Nanobody swaps against ORF133

The target is ORF133, shown here as a sequence that may be one domain of it: MKKHEVKDKRRLVKKNGTKVTVINKNDKRITSPSRICCICGEQLSKINYSNGTVLAKEDHIHIQYGSLVYLDMCKNVSNCYKNLKERGELDE
The binder is a nanobody, numbered like the target sequentially along its chain, and the first baseline is: EVQLVESGGGLVQAGGSLRLSCAASGFISRIKTTTWYRQAPGKEREWVAAIYSDGSTYYADSVKGRFTISRDNSKNTVYLQMNSLKPEDTAVYYCNVNARTEDGLYVQYWGQGTQVTVSS

This is the structural model for those sequences.
């Protein structure tokens, strides 16, 4: 995936969303251990070993994408580039 | 279009066992996470067990030691083995899968749920 394609996909997801919520790293109000970035596949939530609760692993945005559909996305596009590059999925 | 179908629910006596299945159909690639959730009447939906793409598994404290999540990649199916069932396990169980779509996005898919009822 090329960098401009990453930007275009992120823009399209944000445009088609109806409500966007910013989630900061370590936010404990989230309850889903299954949050991943819809662009790069990076895990955005994790389980806290000490008490079994869920928290935000990374800064991300939580997007309502329909009445029953939610998507998550890395807050910064640079995190998407980094993650895709580490996996060999980012073209120069 | 990806579709998830849960099965294996039913009525069981306390102390019994059930095995839930979550089978995926359609185009599925790069499954990252599968999570079982449950929702009892009048309560919020809660996560129960998760299996990540690296094979690591996690359980809510209320089911740890009694429930086991597993995956059969050859069948695109995730299982939840539920042993030593208690009446408080009564709920609708949902599977949730994060997977890559044909258009290259990672999306959450939800099943319609399967009822588990544990009688005392």
């Amino acid at each position: 995936m090329k960098k401009h394609e990453v930007k275009d996909k992120r823009r399209l997801v944000k445009k088609n969303g109806t409500k966007v919520t910013v989630i900061n790293k370590n936010d404990k109000r989230i309850t889903s251990p299954s949050r991943i970035c819809c662009i790069c596949g990076e895990q955005l939530s994790k389980i806290n070993y000490s008490n079994g609760t869920v928290l935000a692993k990374e800064d991300h945005i939580h997007i309502q994408y329909g009445s029953l559909v939610y998507l998550d996305m890395c807050k910064n596009v640079s995190n998407c580039y980094k993650n895709l590059k580490e996996r060999g999925e980012l073209d120069e | 279009e990806v579709q998830l179908v849960e099965s294996g629910g039913g009525l069981v006596q306390a102390g019994g066992s059930l095995r839930l299945s979550c089978a995926a159909s359609g185009f599925i690639s790069r499954i990252k996470t599968t999570t079982w959730y449950r929702q009892a009447p009048g309560k919020e939906r809660e996560w129960v067990a998760a299996i990540y793409s690296d094979g690591s598994t996690y359980y809510a404290d209320s089911v740890k030691g009694r429930f086991t999540i597993s995956r059969d990649n050859s069948k695109n199916t995730v299982y939840l083995q539920m042993n030593s069932l208690k009446p408080e396990d009564t709920a609708v169980y949902y599977c949730n899968v994060n997977a890559r779509t044909e258009d290259g996005l990672y999306v959450q898919y939800w099943g319609q749920g399967t009822q588990v009822t544990v009688s005392s």
The structures and the effects described here are computed by a prediction model, not measured, and real binding may differ.

Does the L105W mutant gain or lose affinity relative to the baseline? L105 sits in the binder's CDR3 loop, where its side chain rests against the target's I39. The mutant is predicted to gain affinity, and by a large margin, so W105 is carried forward. W105 keeps I39 and also reaches K9, L12, V13 and C38 on the target. The likely reason is size: the larger aromatic side chain covers more of this mostly nonpolar patch.

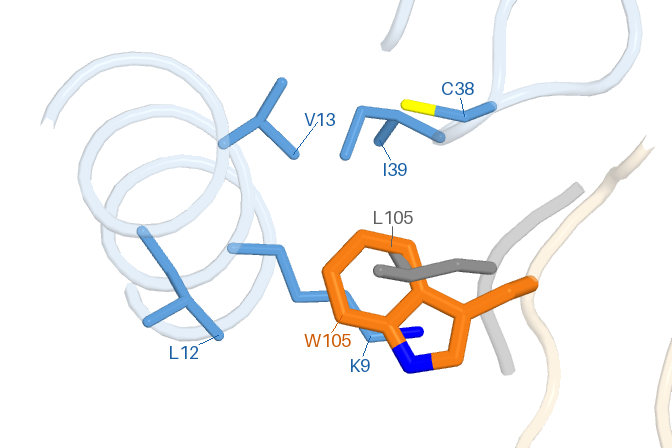
Close-up of L105W, with the old side chain in gray, the new one in orange and the target's K9, L12, V13, C38 and I39 in blue. These views use one predicted model apiece and draw its polar contacts as dashes; some don't hold up in repeat predictions, and the text doesn't count them.

Does Y106G tend to improve or spoil binding to the target? Y106, next door in CDR3, lies against the target's I36, C38, I39, C40 and G41, bonds to E89, and pairs backbone to backbone with C38. The swap is predicted to spoil binding badly, and the baseline stays as it was. G106 keeps only the backbone pairing with C38. Glycine has no side chain to fill the space, which probably accounts for much of the loss.

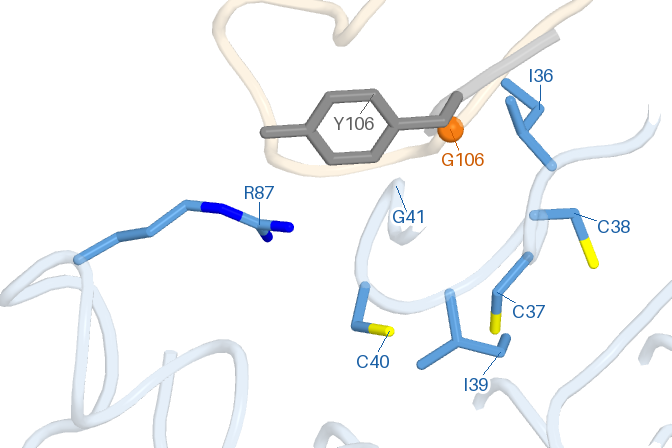
Close-up of Y106G, with the target's I36, C37, C38, I39, C40, G41 and R87.

Would exchanging the baseline for the double mutant Y52L, Q108V improve the hit? Y52, in CDR2, touches the target's Q43. Q108, at the end of CDR3, touches S34 and hydrogen-bonds to its backbone. No, the model expects a severe setback, and neither swap is kept. L52 has no lasting contact with the target, and V108 only grazes I36. Both new side chains are nonpolar and cannot replace the polar contacts, a plausible reason, though the pair does not show which swap costs more.

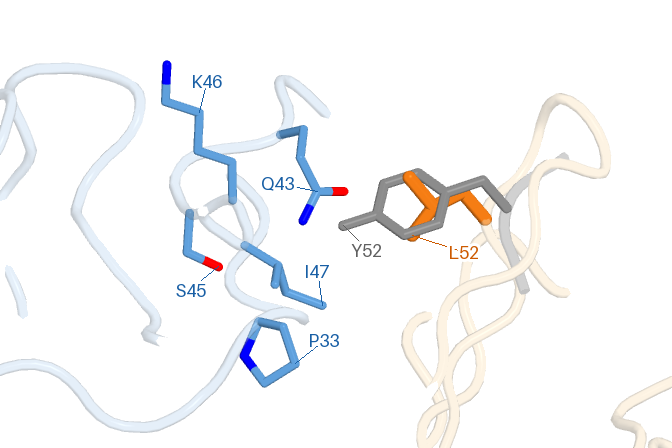
Close-up of Y52L, with the target's P33, Q43, S45, K46 and I47.

What is the effect of Y106I on binding? The baseline still has Y106, with its broad contact from I36 to G41 on the target, its bond to E89 and its backbone pairing with C38. The effect is predicted to be strongly unfavourable, and the tyrosine stays. The model cannot place I106 with any certainty, so there are no new contacts to read. Isoleucine is nonpolar but has neither the aromatic ring nor the hydroxyl, and that may be what is missed.

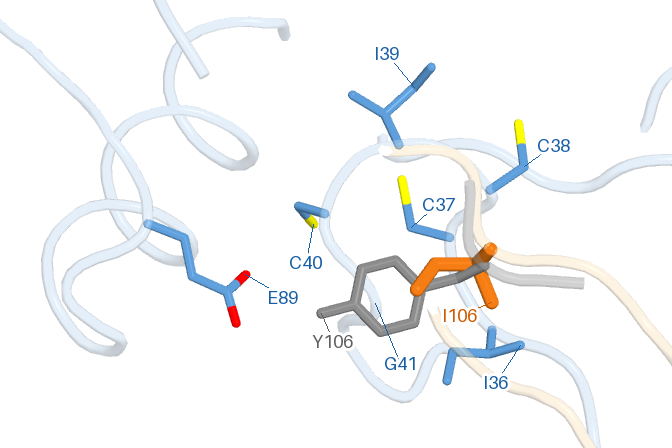
Close-up of Y106I, with the target's I36, C37, C38, I39, C40, G41 and E89.

What is the binding consequence of the double mutant S29V, W105L? S29, in CDR1, has no lasting contact with the target. W105 lies against the target's K9, L12, V13, C38 and I39. Binding is predicted to be greatly reduced, so both swaps are dropped. V29 makes no lasting contact either, while L105 reaches only I39. The smaller side chain at 105 is the likelier cause, since L105W alone gives a large predicted gain, but S29V is not tested by itself.

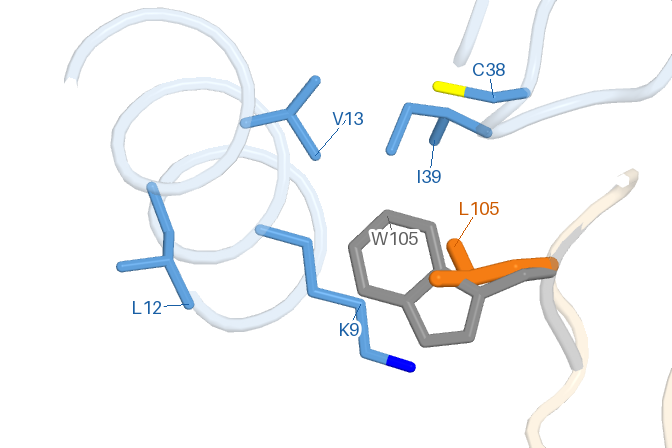
Close-up of W105L, with the target's K9, L12, V13, C38 and I39.

Imagine a binder that differs from the baseline only by R30Y and Y58F. How does its affinity compare? R30, in CDR1, forms a salt bridge with the target's E89 but also sits near R87, which carries the same charge. Y58, in CDR2, touches I47 and Y49. The predicted affinity is higher, a plain gain, and both swaps join the baseline. Y30 makes no lasting contact, and F58 touches the same two residues as before. The contacts do not explain the gain, though relief of the repulsion near R87 may contribute.

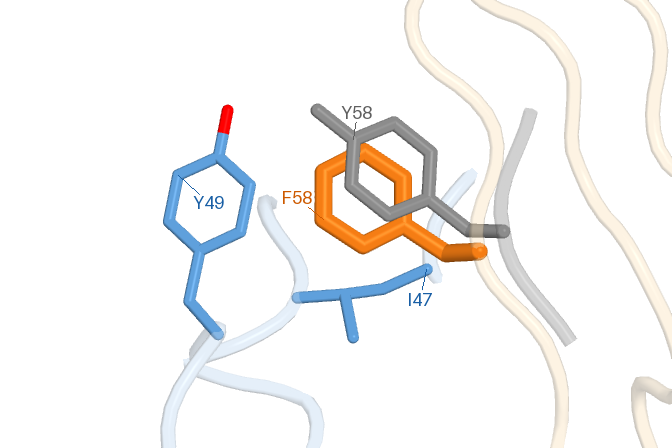
Close-up of Y58F, with the target's I47 and Y49.

Does the Y106V mutant gain or lose affinity against this updated baseline? Y106 now bonds to both R87 and E89 on the target, besides lying against I36, C38, I39, C40 and G41 and pairing with C38 through the backbone. The mutant is predicted to lose a great deal of affinity, and the baseline is unchanged. V106 keeps the backbone pairing and still touches I36, C38 and G41, but it loses I39, C40 and both side-chain bonds. Valine is smaller and has no polar group, which fits the loss.

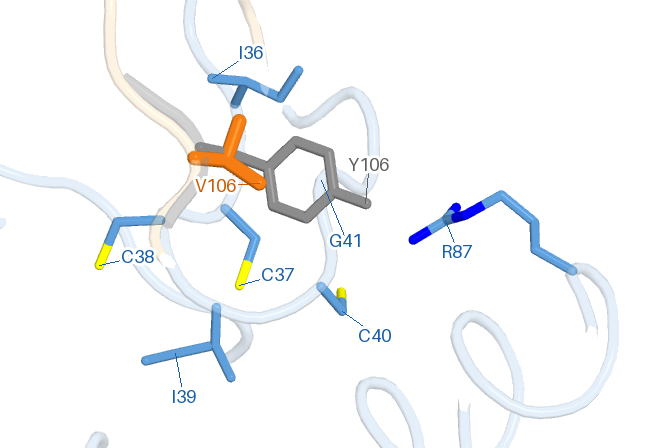
Close-up of Y106V, with the target's I36, C37, C38, I39, C40, G41 and R87.

Does Q108H tend to improve or spoil binding? Q108 touches the target's S34 and bonds both to its backbone and to its side chain. The swap is predicted to do neither, and the baseline keeps Q108. H108 still touches S34 and bonds to its backbone, but the second bond is gone. Elsewhere, small gains sit beside small losses. Histidine is also polar, which may be why it stands in for glutamine at little cost.

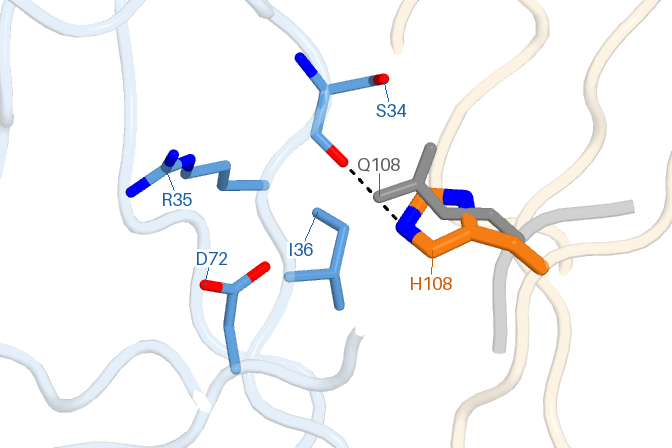
Close-up of Q108H, with the target's S34, R35, I36 and D72.

Would exchanging the baseline for the double mutant N98Y, D103T improve the hit? N98, in CDR3, bonds to the backbone of the target's S34 and touches I36. D103, in the same loop, makes only slight contact with K9. No, a severe setback is predicted, and both original residues stay. Y98 lies against S34 and I36 but loses the bond to S34. T103 gains a backbone bond to K9, while G104 loses its own. Tyrosine is much bulkier than asparagine and may fit poorly here, though D103T could share the blame.

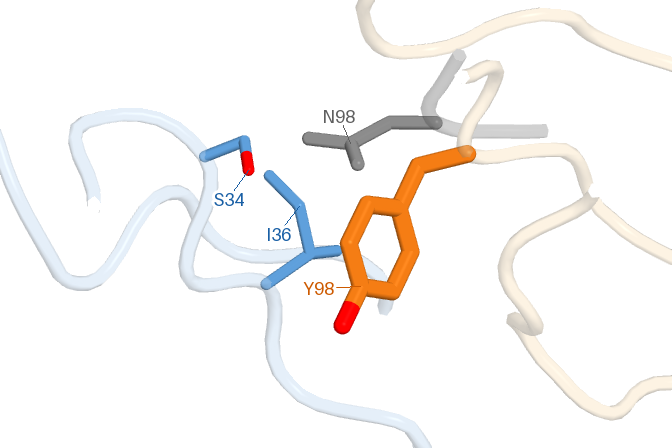
Close-up of N98Y, with the target's S34 and I36.

What is the effect of A50R with G104D on binding? A50, in CDR2, just brushes the target's I47. G104, in CDR3, makes a backbone bond to K9. The effect is predicted to be unfavourable, a plain loss, and neither swap is kept. R50 finds new partners, touching P33 and bonding to its backbone and to S34, and D104 keeps the bond to K9. But Y52 loses its bond to the backbone of P33 and its contact with Q43. The long arginine may be displacing Y52, which would offset its own new contacts.

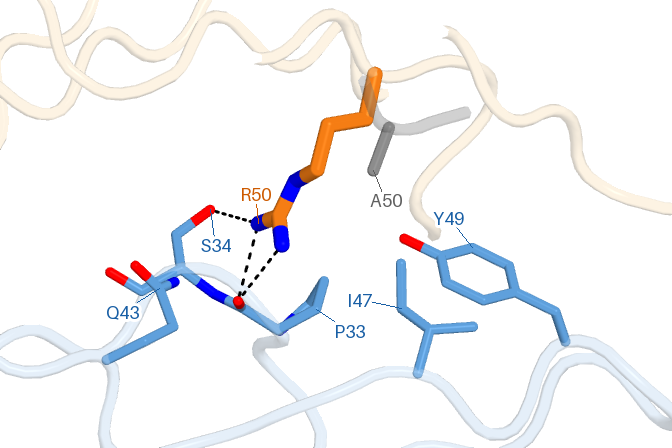
Close-up of A50R, with the target's P33, S34, Q43, I47 and Y49.

What is the binding consequence of the S56G mutant? S56, in CDR2, has no lasting contact with the target. Binding is predicted to be essentially unaltered, and the baseline keeps its serine. G56 makes no lasting contact either. A small change at a position that does not meet the target would be expected to matter little.

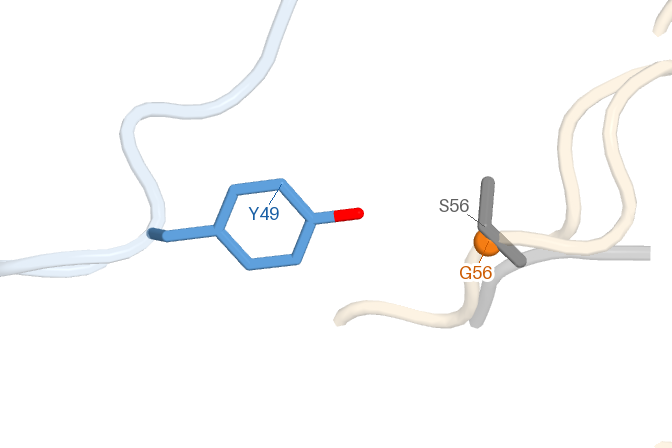
Close-up of S56G, with the target's Y49.

Imagine a binder that differs from the baseline only by T35H and A50W. How does its affinity compare? T35, in CDR1, lightly touches the target's P33 and S34, and A50 brushes I47. The predicted affinity is much lower, and both swaps are dropped. H35 makes the same light contacts as T35, and W50 grazes only Y49. Y52 again loses P33 and Q43, and W47 loses V54. The bulk of tryptophan at position 50 may be crowding its neighbours, but T35H is not tested apart from it.

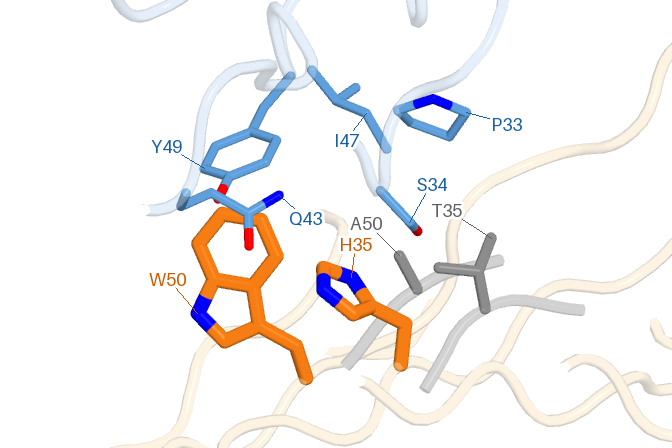
Close-up of T35H and A50W, with the target's P33, S34, Q43, I47 and Y49.

Does the double mutant N98L, W105L gain or lose affinity? N98 bonds to the backbone of the target's S34 and touches I36. W105 covers K9, V13, C38 and I39. The mutant is predicted to lose affinity heavily, and the baseline stands. Neither leucine is placed with confidence, so the new contacts cannot be described. Leucine lacks the polar group of asparagine and the large aromatic surface of tryptophan, so either swap could plausibly do harm.

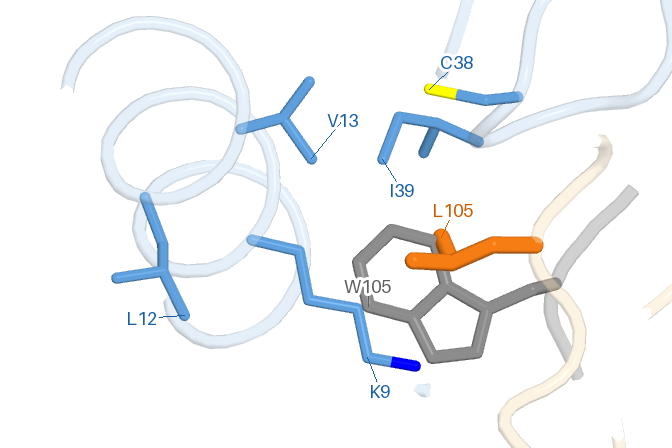
Close-up of W105L, with the target's K9, L12, V13, C38 and I39.

Does G104R with Y106F tend to improve or spoil binding? G104 holds the target's K9 through a backbone bond. Y106 has its broad contact with I36 to G41, its backbone pairing with C38, and its bonds to R87 and E89. The pair is predicted to spoil binding badly, and neither swap is adopted. F106 keeps most of the nonpolar contact and the backbone pairing but loses the bonds to R87 and E89. R104 moves to M1, and Q108 loses S34. The missing hydroxyl on phenylalanine may matter, but G104R clouds the comparison.

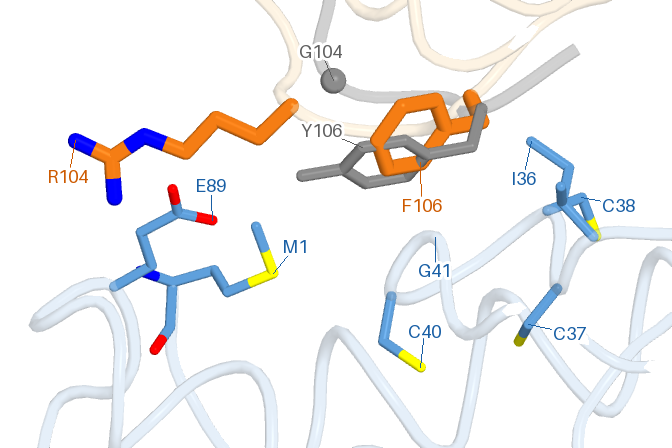
Close-up of Y106F and G104R, with the target's M1, I36, C37, C38, C40, G41 and E89.

Would exchanging the baseline for the N98R mutant improve the hit? N98 still bonds to the backbone of the target's S34 and touches I36. No, a severe setback is predicted, and N98 remains. The model gives no reliable position for R98, so its contacts are unknown. Arginine is longer than asparagine and positively charged, and probably cannot take over the same snug polar role.

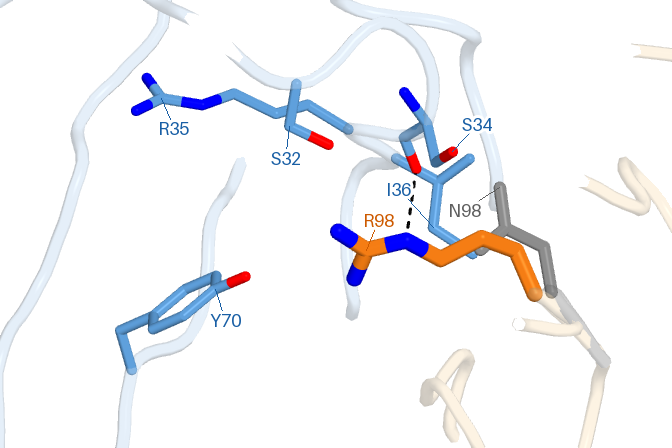
Close-up of N98R, with the target's S32, S34, R35, I36 and Y70.

What is the effect of W105F with Y106M on binding? W105 lies against the target's K9, V13, C38 and I39, and Y106 beside it spans I36 to G41 and bonds to R87 and E89. The effect is predicted to be strongly unfavourable, and both aromatic residues stay. Neither F105 nor M106 can be placed with confidence. F105 is aromatic but smaller than tryptophan, and M106 has no ring or hydroxyl. Either could contribute, and the pair does not separate them.

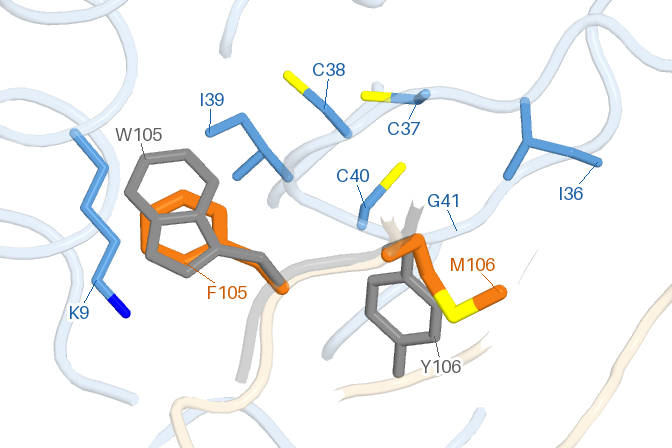
Close-up of Y106M and W105F, with the target's K9, I36, C37, C38, I39, C40 and G41.

What is the binding consequence of the double mutant K32M, A50V? K32, in CDR1, sits near the target's R87, which has the same positive charge. A50 just brushes I47. Binding is predicted to be enhanced, a plain gain, and both swaps join the baseline. M32 touches I36 and G41, and V50 touches P33, as T35 now does too. Y106 gives up I36 and its bond to R87. Replacing a repelled charge with a nonpolar side chain is a likely help, but the share due to each swap is unknown.

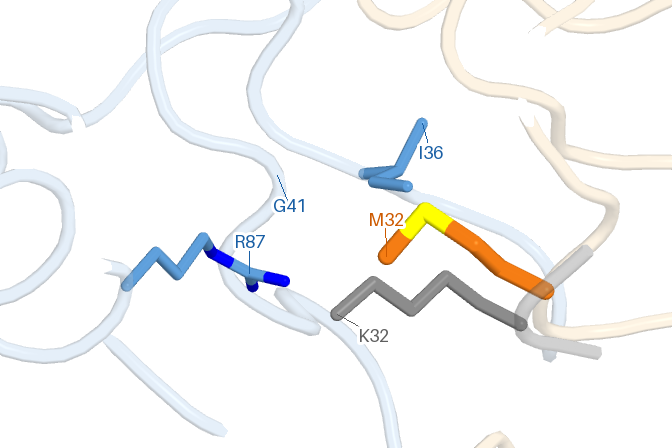
Close-up of K32M, with the target's I36, G41 and R87.

Imagine a binder that differs from this newest baseline only by Y52I and N98A. How does its affinity compare? Y52 bonds to the backbone of the target's P33 and touches Q43. N98 bonds to the backbone of S34 and touches I36. The predicted affinity is much lower, and both original residues stay. I52 has no lasting contact, A98 only skims I36, and T35 loses P33. Neither new side chain can form hydrogen bonds, which may explain the loss, though not how it divides between them.

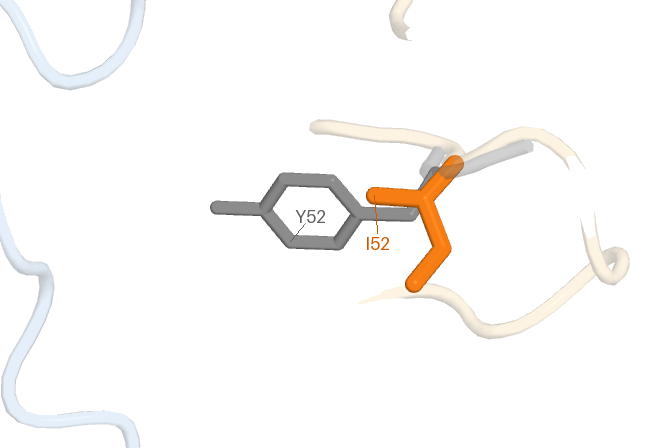
Close-up of Y52I, with the old binder laid onto the new pose and no target residue close enough to be drawn.

Does the double mutant Y52F, N96D gain or lose affinity? Y52 bonds to the backbone of the target's P33 and touches Q43, and N96, in CDR3, bonds to S34. The mutant is predicted to lose affinity heavily, and the baseline is unchanged. F52 still touches Q43 but loses the bond to P33. D96 keeps its bond to S34, T35 gains one there, and Y37 loses one. The hydroxyl missing from F52 is a plausible cause, but the new negative charge at 96 may also count.

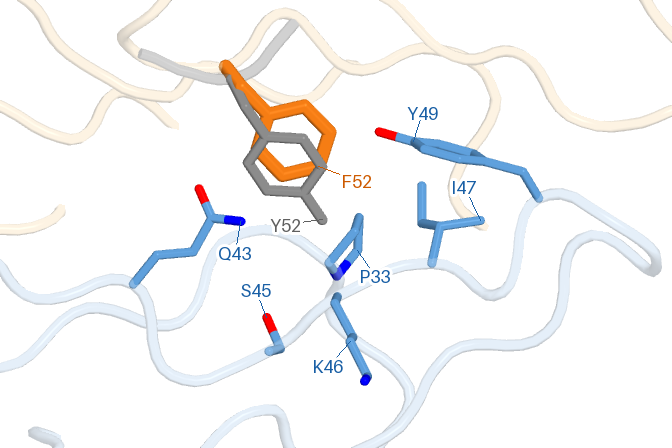
Close-up of Y52F, with the target's P33, Q43, S45, K46, I47 and Y49.

The best design overall is therefore the baseline carrying R30Y, K32M, A50V, Y58F and L105W, with a predicted affinity far above that of the starting nanobody: EVQLVESGGGLVQAGGSLRLSCAASGFISYIMTTTWYRQAPGKEREWVAVIYSDGSTFYADSVKGRFTISRDNSKNTVYLQMNSLKPEDTAVYYCNVNARTEDGWYVQYWGQGTQVTVSS

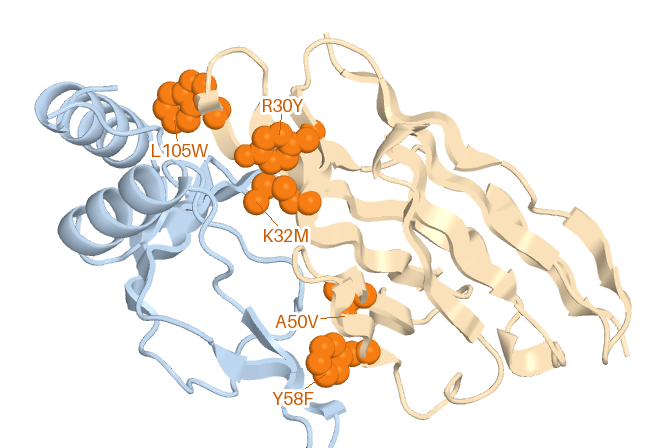
The whole final complex, with the target in pale blue, the binder in pale orange and the side chains that differ from the start as orange spheres.

What does this target want from a binder? The predictions favor a large aromatic pair in CDR3. W105 covers the target's K9, V13, C38 and I39, and its gain over leucine is seen on its own. Y106 lies along C38 to G41 and bonds to E89. Glycine, isoleucine and valine each fail there alone, so neither the backbone pairing nor a smaller nonpolar side chain is enough.

Around the target's P33 to I36, the predictions favor polar side chains of the right size. N98 is best left as asparagine: arginine fails alone, and tyrosine, leucine and alanine fail in company. Y52 looks best as tyrosine, though its swaps are never tested singly. Position 108 accepts glutamine or histidine, while valine appears only in a failed pair.

Position 50 seems to suit a small nonpolar side chain such as valine, and arginine or tryptophan there is best avoided. At 32, methionine looks better than a lysine near the target's R87. Phenylalanine serves at 58, against I47 and Y49. These three readings rest on paired swaps, so they are held more loosely. Position 56 makes no lasting contact and seems free to vary between serine and glycine.